Client: The target is a nucleotidyl transferase AbiEii/AbiGii toxin family protein from Pseudomonadota.

Target sequence: MSDGMKQEVLYPLQEAVLARLQAMGNLQFNQSKLCGGTALSRCWMGHRLSYDLDFFLPHGFKAADMAAALKKSGIAYETKDIVDDPRKANQLHGYVLHGGQRLKVSFVEDTYFETFPSVDMPFGSLTVRTEKIPGLYHRKLRTVAGSGADGDSFEGGRQKARDLFDLHVLSSSFMPIRDFMAALPYSFPSDAFDNGLANMPWLELMDELGEIVCDPKWDIAKDVSFLQDALYSQIGASAVLDDIWREAEREPEPPQGKRRRVPEQEGPTR

Starting binder sequence: MRLTMEEMIEILEADPKLMANFDRYVREVMGEPAKGFSLDAFRAGESPVDPDDTELSLHAFFANYEERRR

Computed backbone of the complex, before any changes:
């Protein structure tokens, strides 16, 4: 069921739940980072409503310990999925019940937890530990890359639609997808991303895209045809970068040695 | 092996044409966080652009440069 909750109810609910989680004094929770669409929207871009609180934790997270900490703290939590398996990312998914409302709250062990540093950001009247946009962006890319690998169907169309919408916002407002992949401090599996994008169930996502509540400037990205075309245009090489390096190659001047600190004039074969 | 931020900056400083190309790249390709980068302001400690966003943009620009060196 789509949340459909309006901002004036949603934001106080998210803040009340976050405050209760922070008040646990739990060591594992205190190491967590808020990520996902809610961090991206509330801490950075303001582009759409986002409902879930998604927390990422370092290697060694135990989902059973988190579930126990929630219970000990008197936080009513309806567990929907729990994984503690050394072959998988440990995770706890469920709903916090607060004031007659339900809020999805998830805790996920993250292989890339140390790759991007934490930053503290305002979250209403609270402060939350999160990541800068590059940390949030690469996680969106990995989600799409993983979706194409095994035909993962259990997260549902709402999550896929929101991830694709967010990638359009990020790629047009922050950095194009292929440029961002090339800038990452690790080798990103771009073929897996391309396959994930090609295997998206685009027609099945139309209703879910239509349910997104966003800044009017992004309304066009709720059109599945526009969104598909916009994202497919992102998987090619940067035309501007190609033009820049083609121009550099055209200048036929002294080759620079490999041992020079400034190796200009070495042109590609374009 | 990736160039460091300092190495990338030194390459740009030594080649005004390459620096102009980076300026064009930032202006025409990058989003608002990197927009407005100036090497002069950066060296003066007066850049309004977050150094982390500057480094990311440099890595994006030089990714093709590193490929050309091979």
């Amino acid at each position: 069921m789509s949340d459909g909750m309006k901002q004036e109810v949603l934001y106080p609910l998210q803040e009340a739940v976050l405050a209760r989680l922070q008040a646990m004094g739990n060591l594992q929770f205190n190491q967590s980072k808020l990520c996902g669409g809610t961090a991206l929207s509330r801490c950075w871009m303001g582009h759409r409503l986002s409902y879930d609180l998604d927390f990422f934790l370092p290697h060694g997270f135990k989902a059973a310990d988190m579930a126990a900490a929630l219970k000990k703290s008197g936080i009513a939590y309806e567990t929907k999925d729990i994984v503690d398996d050394p072959r998988k990312a440990n995770q706890l998914h469920g709903y916090v019940l607060h004031g007659g409302q339900r809020l999805k709250v998830s805790f996920v062990e993250d292989t890339y937890f140390e790759t991007f540093p934490s930053v503290d950001m305002p979250f209403g009247s609270l402060t939350v530990r999160t990541e800068k946009i590059p940390g949030l962006y690469h996680r969106k890319l990995r989600t799409v890359a993983g979706s194409g690998a095994d035909g993962d169907s259990f997260e549902g169309g709402r999550q896929k639609a929101r991830d694709l919408f967010d990638l359009h916002v990020l790629s047009s407002s922050f950095m194009p997808i292929r440029d961002f992949m090339a800038a990452l401090p690790y080798s990103f599996p771009s073929d897996a991303f391309d396959n994930g994008l090609a295997n998206m169930p685009w027609l099945e996502l139309m209703d879910e895209l239509g349910e997104i509540v966003c800044d009017p400037k992004w309304d066009i990205a709720k059109d599945v045809s526009f969104l598909q075309d916009a994202l497919y245009s992102q998987i090619g090489a940067s035309a501007v970068l190609d033009d820049i390096w083609r121009e550099a190659e055209r200048e036929p001047e002294p080759p620079q040695g490999k041992r020079r600190r400034v190796p200009e004039q070495e042109g590609p074969t374009r | 092996m990736r160039l460091t931020m300092e190495e990338m900056i030194e390459i740009l400083e030594a080649d005004p044409k390459l620096m102009a190309n980076f300026d064009r790249y930032v202006r025409e390709v990058m989003g608002e966080p990197a927009k407005g980068f100036s090497l002069d302001a950066f060296r003066a400690g007066e850049s309004p652009v977050d150094p982390d966003d500057t480094e990311l943009s440099l890595h994006a620009f030089f990714a093709n440069y590193e490929e050309r060196r091979r």

Consultant: All structures and binding outcomes here are predictions from modeled target and binder complexes, not measurements.

Client: The first round mutates the binder with Glu10Leu/Tyr25Glu. What happens?

Consultant: The pair is expected to hurt badly. Glu10, in helix 1, has no steady target contact, but Tyr25, in helix 2, hydrogen bonds to the target's Asp179 and rests against Leu241 and Ile244. The variant cannot be placed reliably. Glutamate would remove the ring and bring negative charge near Asp179, a plausible cause, though the mutations are not separated.

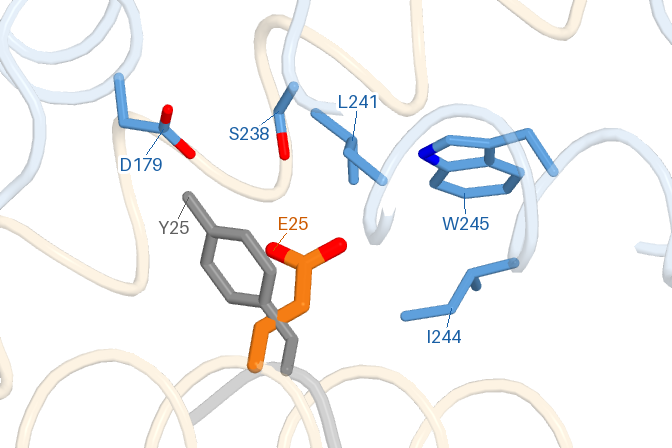
Tyr25Glu overlaid on the earlier pose near Asp179, Leu241 and Ile244, with the old side chain gray, the new one orange and target residues blue. These views use one predicted model apiece and draw its polar contacts as dashes; the description keeps to bonds found in a majority of the models.

Client: What about Arg2Val?

Consultant: The predicted effect is negative. From the binder's N-terminal loop, Arg2 hydrogen bonds to the target backbone at Ala183 and Leu184. Valine's short side chain has no hydrogen bond donor, which may explain why the binding arrangement becomes uncertain.

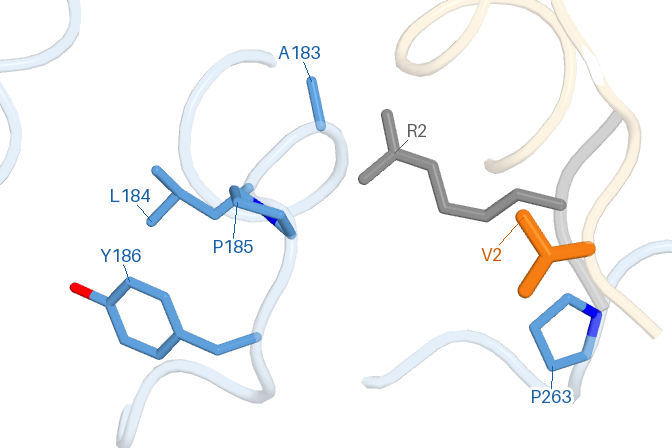
Arg2Val with the target's Ala183, Leu184 and Pro185.

Client: And Leu56Tyr/Arg68Glu?

Consultant: Together they are expected to hurt. Both lie in binder helix 4, where Leu56 nestles among the target's Pro134, Phe174, Met175, Phe180 and Ala183, and Arg68 lies against Trp245. No dependable pose emerges. Tyrosine may crowd that hydrophobic patch, or the charge reversal may suit this acidic target helix poorly.

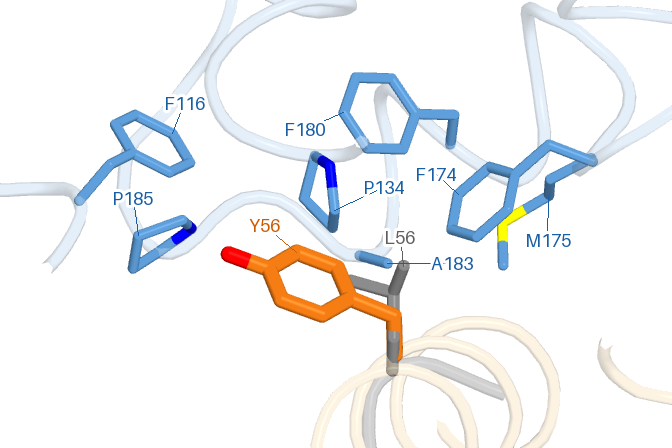
Leu56Tyr with the target's Pro134, Phe174, Met175, Phe180 and Ala183.

Client: How does Leu18Phe fare?

Consultant: Its predicted effect is strongly negative. Leu18, in binder helix 2, touches the target's Trp245, whereas the variant's position on the target is unresolved. Phenylalanine is also hydrophobic, so its larger, flatter shape may be the difficulty.

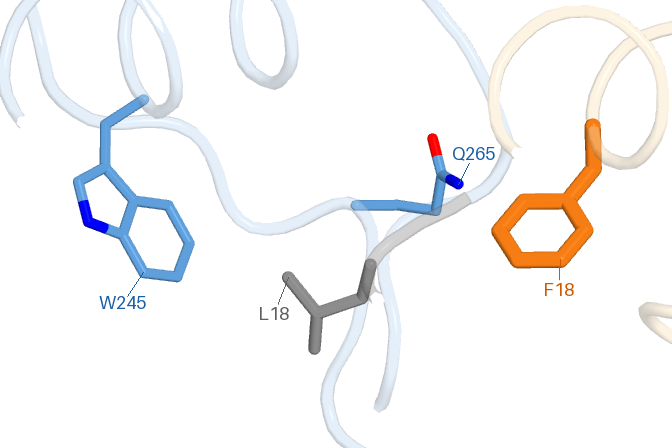
Leu18Phe overlaid on the earlier pose beside the target's Trp245.

Client: What does Leu56Pro do?

Consultant: It is expected to hurt severely. The model cannot settle on a complex. Proline lacks leucine's reach toward the target's Phe174, Met175 and Phe180, and it cannot donate the backbone hydrogen bond that a helix uses. It probably disturbs both the contact and binder helix 4.

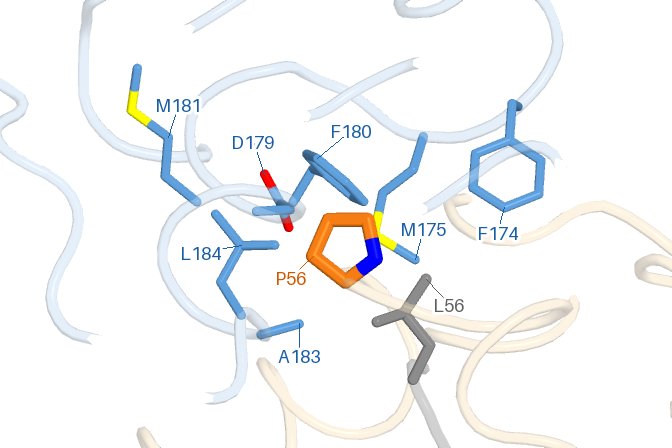
Leu56Pro overlaid on the earlier pose near the target's Phe174, Met175 and Phe180.

Client: What about Asn21Ala/Tyr65Met?

Consultant: The predicted effect is strongly positive, and this becomes the parent sequence. In binder helix 2, Asn21 rests against the target's Ile244, while alanine only grazes Ile244 and Ala248. In helix 4, Met65 keeps tyrosine's contact with Trp245.

Elsewhere, the binder's Lys17 gains a hydrogen bond to the target's Arg250 backbone and touches Pro252. The binder's Met30 reaches Asp179, while its Phe61 leaves Leu241. A smaller residue and a more flexible one may let the helices settle better, but neither can be credited alone.

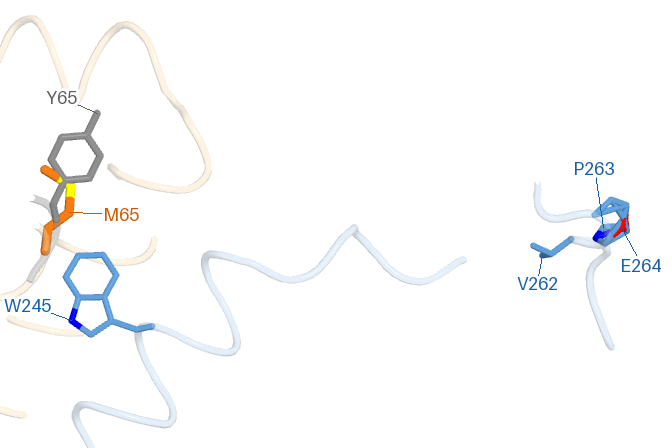
Tyr65Met beside the target's Trp245.

Client: How about His59Asp/Met65Leu?

Consultant: That combination is expected to hurt considerably. In the parent's helix 4, His59 touches the target's Ala183 and Met65 touches Trp245; the variant has no trustworthy placement. Aspartate adds charge beside a nonpolar residue, and branched leucine is less adaptable than methionine. Either could matter.

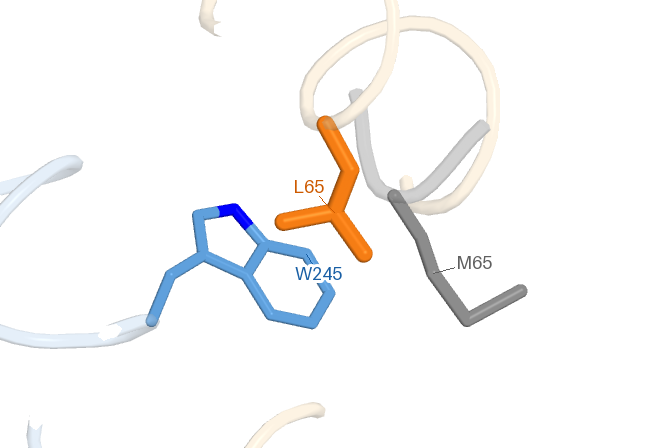
Met65Leu overlaid on the earlier pose beside the target's Trp245.

Client: What comes of Met30Glu/Asp52Glu?

Consultant: A large negative effect is predicted. Met30, in binder helix 2, contacts the target's Met175 and Asp179, while Asp52, in helix 4, forms a salt bridge with Lys132. The new contacts cannot be read reliably. Glu30 could repel Asp179, and Glu52, despite keeping its charge, might be too long for the salt bridge.

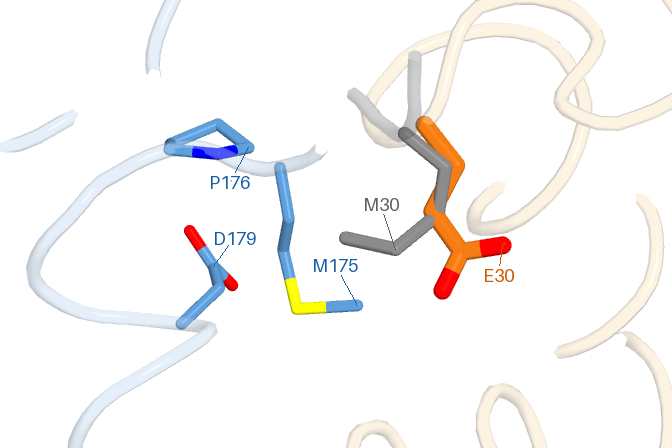
Met30Glu overlaid on the earlier pose near the target's Met175, Pro176 and Asp179.

Client: And Arg2Gln/Val29Ala?

Consultant: These are expected to hurt substantially. In the parent, Arg2 bonds to the target's Ala183 and Leu184 backbone and touches Pro185, while Val29, in helix 2, meets Pro176. No convincing complex results. Glutamine lacks arginine's reach and charge, and alanine offers less surface, so both contacts may suffer.

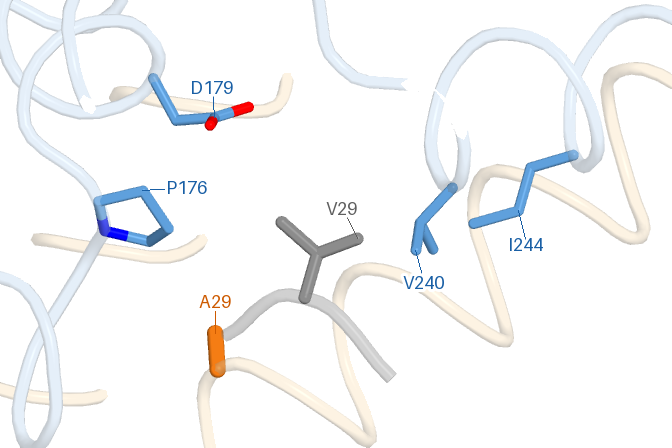
Val29Ala overlaid on the earlier pose near the target's Pro176, Asp179 and Val240.

Client: What does Arg24Phe/His59Tyr give?

Consultant: The predicted effect is heavily negative. Arg24, in binder helix 2, forms a salt bridge with the target's Asp243 and leans against Ile244, while His59 meets Ala183. The variant's pose is uncertain. Phenylalanine cannot pair with the acid, and tyrosine adds bulk, but their contributions are unknown.

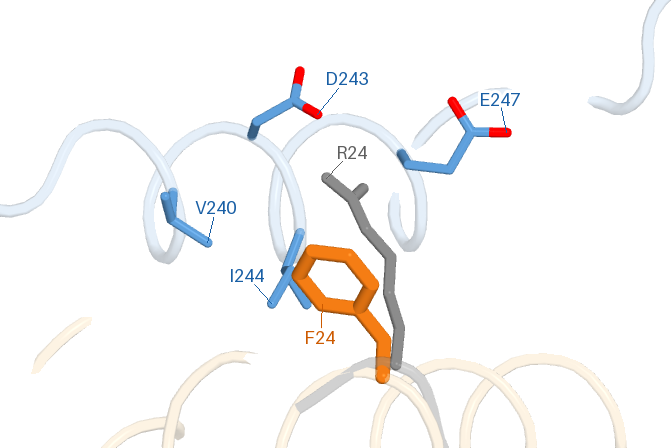
Arg24Phe overlaid on the earlier pose near the target's Asp243, Ile244 and Glu247.

Client: What about Arg2His/Arg24Ile?

Consultant: Expect this pair to hurt greatly. Again the binder is not placed with confidence. Histidine probably cannot match Arg2's reach to the target's Ala183 and Leu184 backbone, and isoleucine cannot form a salt bridge with Asp243. Every replacement of these arginines so far accompanies a predicted loss, though only Arg2 has been changed alone.

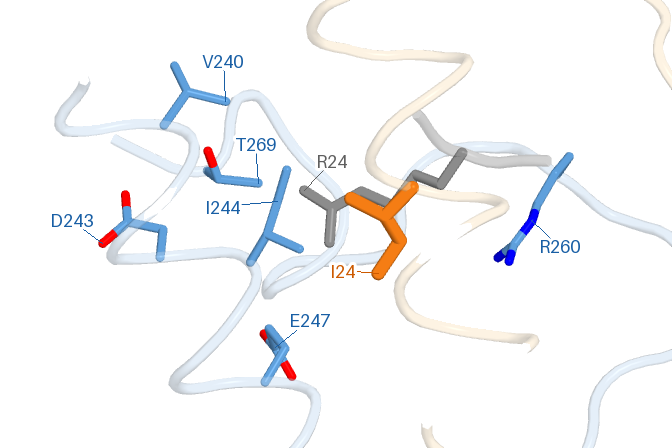
Arg24Ile with the target's Asp243, Ile244 and Glu247.

Client: How does Val29Asn/Ser57His do?

Consultant: It is expected to help, and becomes the parent sequence. Binder residue 29 trades its contact with the target's Pro176 for one with Met175, plus a backbone-to-backbone hydrogen bond with Phe174. In helix 4, Ser57 only brushes Met175, whereas histidine lies against Phe174 and Met175 and hydrogen bonds to the Phe174 backbone.

The pose shifts, bringing the binder's Tyr25 and Glu28 against the target's Val240. Lys17 loses its contacts with Arg250 and Pro252, and Arg24 its salt bridge. A closer fit around Phe174 plausibly outweighs those losses, though the credit belongs to the pair.

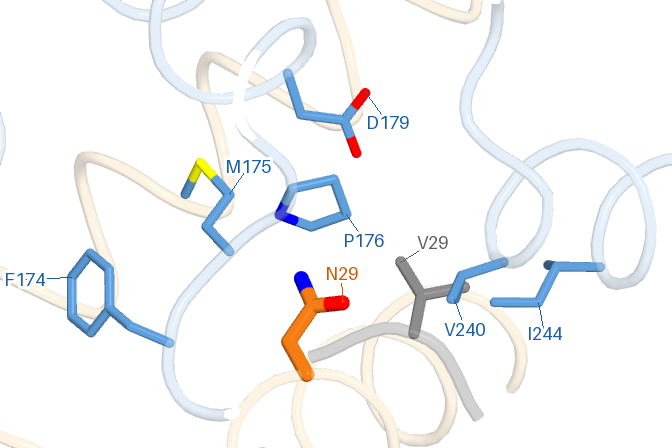
Val29Asn with the target's Phe174, Met175 and Pro176.

Client: And Asp53Tyr?

Consultant: The predicted effect is strongly negative. Asp53, in binder helix 4, touches the target's Phe174. Tyrosine keeps that contact, adds Trp44, Lys132, Ile133 and Pro134, and hydrogen bonds to the Ile133 backbone.

However, the binder shifts. Although Arg24 regains its salt bridge and Asn29 bonds to the target's Asp179, Tyr25 loses its own bond to Asp179, and both Tyr25 and Glu28 leave Val240. The ring may win local contacts at the expense of the overall fit.

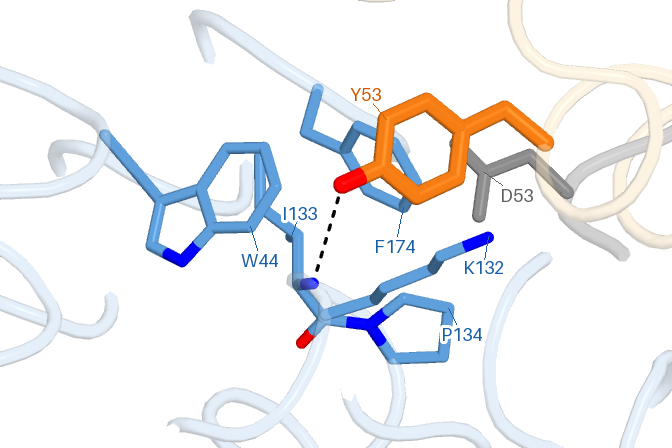
Asp53Tyr with the target's Trp44, Lys132, Ile133, Pro134 and Phe174.

Client: What about Glu28Met?

Consultant: The predicted effect is about neutral, so the parent stays. Glu28, in binder helix 2, touches the target's Val240, and methionine also reaches Ile244. That nonpolar surface should suit it, but the pose shifts and the binder's Phe61 loses contact with Leu241, perhaps canceling any gain.

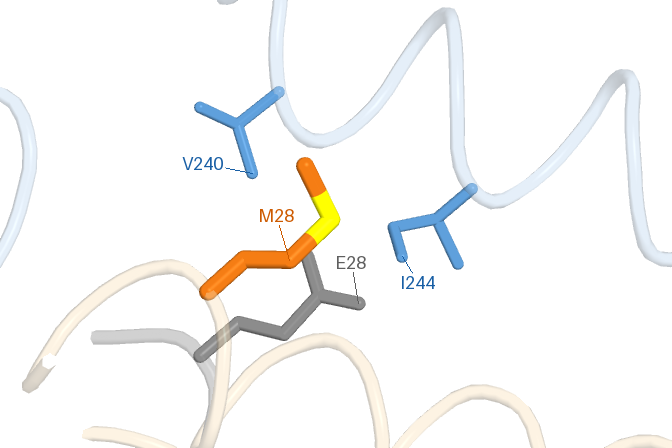
Glu28Met beside the target's Val240 and Ile244.

Client: What does Asn64Ser do?

Consultant: It is expected to help, and is carried forward as the parent sequence. Asn64, in binder helix 4, touches the target's Leu241 and hydrogen bonds to Trp245. Serine keeps both interactions and also fits against Trp245, suggesting that a smaller polar group allows a closer approach. The gain comes despite a shift that separates the binder's Glu28 from Val240, Phe61 from Leu241, and Arg68 from its salt bridge partner Asp242.

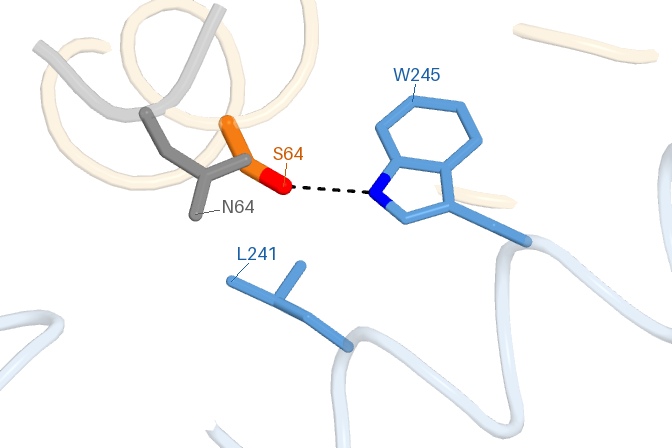
Asn64Ser beside the target's Leu241 and Trp245.

Client: How about Glu6Gln/Asn29Asp?

Consultant: A large negative effect is predicted. Glu6, in binder helix 1, has no lasting target contact, while Asn29 bonds through its backbone to the target's Phe174 and touches Met175. The variant yields no reliable pose. Aspartate could make the same backbone bond, so its charge near the target's Asp179 is a suspect, although Glu6Gln may contribute.

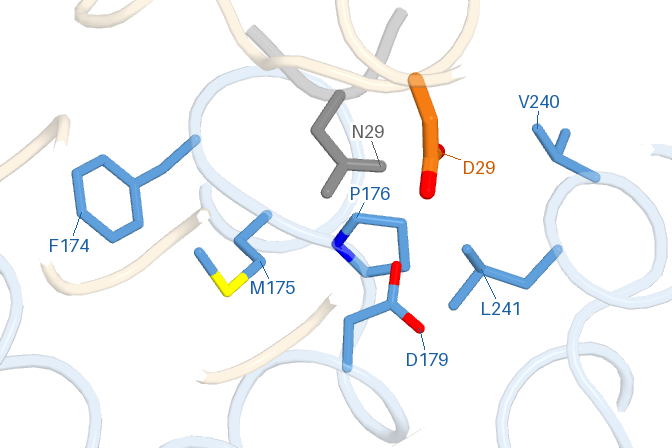
Asn29Asp overlaid on the earlier pose near the target's Phe174, Met175 and Asp179.

Client: And Met30Thr?

Consultant: It is expected to hurt markedly. The binder's Met30 now rests against the target's Phe174, whereas threonine only skims Ser173 and Phe174. Together with the round containing Met30Glu, this suggests that the position needs a side chain that is both long and nonpolar.

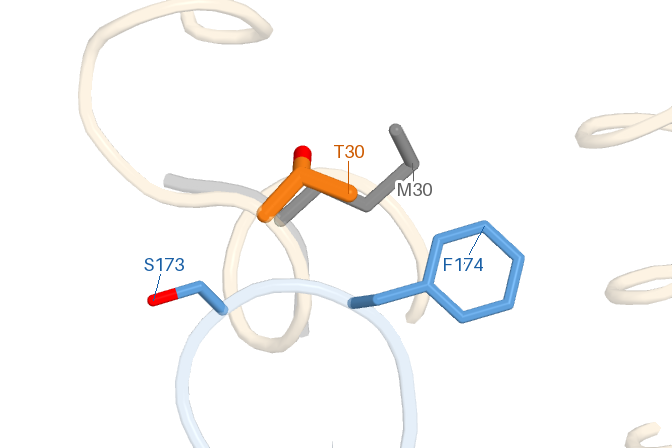
Met30Thr beside the target's Ser173 and Phe174.

Client: What happens with Asp53Trp?

Consultant: The predicted effect is strongly negative. Tryptophan retains aspartate's contact with the target's Phe174 and adds Ile133, but the binder moves. Its Asn29 loses the Phe174 hydrogen bond and the Met175 contact, and Tyr25 leaves Val240. As with tyrosine, a large ring here seems to displace helix 2, although losing the negative charge could also matter.

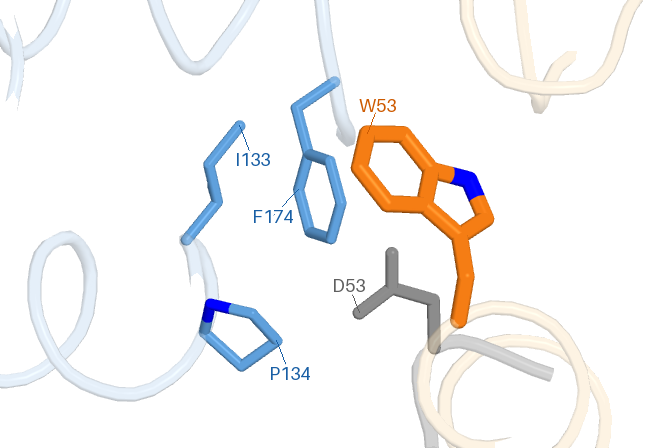
Asp53Trp with the target's Ile133, Pro134 and Phe174.

Client: Which design is best overall?

Consultant: The one carrying Asn21Ala/Val29Asn/Ser57His/Asn64Ser/Tyr65Met. It is predicted to bind far better than the starting design, and its interface is modeled with confidence.

Final binder sequence: MRLTMEEMIEILEADPKLMAAFDRYVRENMGEPAKGFSLDAFRAGESPVDPDDTELHLHAFFASMEERRR

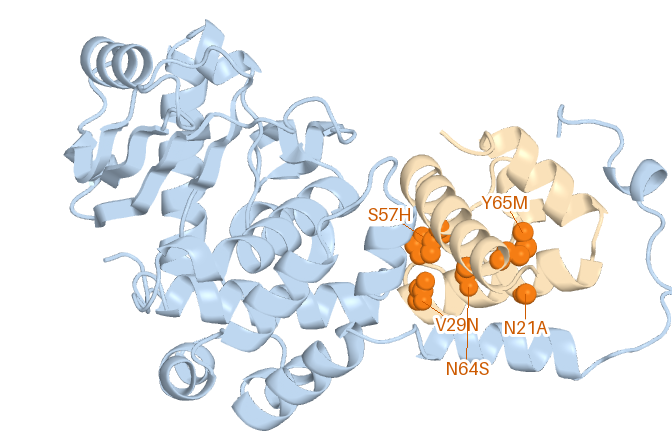
The whole final complex, with the target pale blue, the binder pale orange and side chains that differ from the start as orange spheres.

Client: What does this target want from a binder?

Consultant: The predictions favor a close fit by binder helices 2 and 4 against two largely hydrophobic areas. Around the target's Phe174 and Met175, they favor leucine at binder position 56, long, nonpolar methionine at 30 and compact aspartate at 53. Asn29 and His57, supported as a pair, add hydrogen bonds to the Phe174 backbone.

Around the target's Leu241, Ile244 and Trp245, they favor leucine at binder position 18, small, polar serine at 64, and Ala21 together with Met65. Tyr25 supplies both a ring for this surface and a hydrogen bond to the target's Asp179.

Polar contacts complete the modeled interface. The binder's Arg2 bonds to the Ala183 and Leu184 backbone, and its Asp50 and Asp52 pair with Lys132. Its Arg24 and Arg68 form salt bridges with Asp243 and Glu249 in the final model.

The predictions argue against large rings at binder positions 18 and 53, proline at 56, and shorter side chains at 2 and 30. Less certainly, because the evidence comes from paired mutations, they disfavor acids at 25, 29 and 30 near the target's Asp179, and replacing Arg24 or His59. Extra contacts appear to be of little use when they pull the rest of the binder out of place.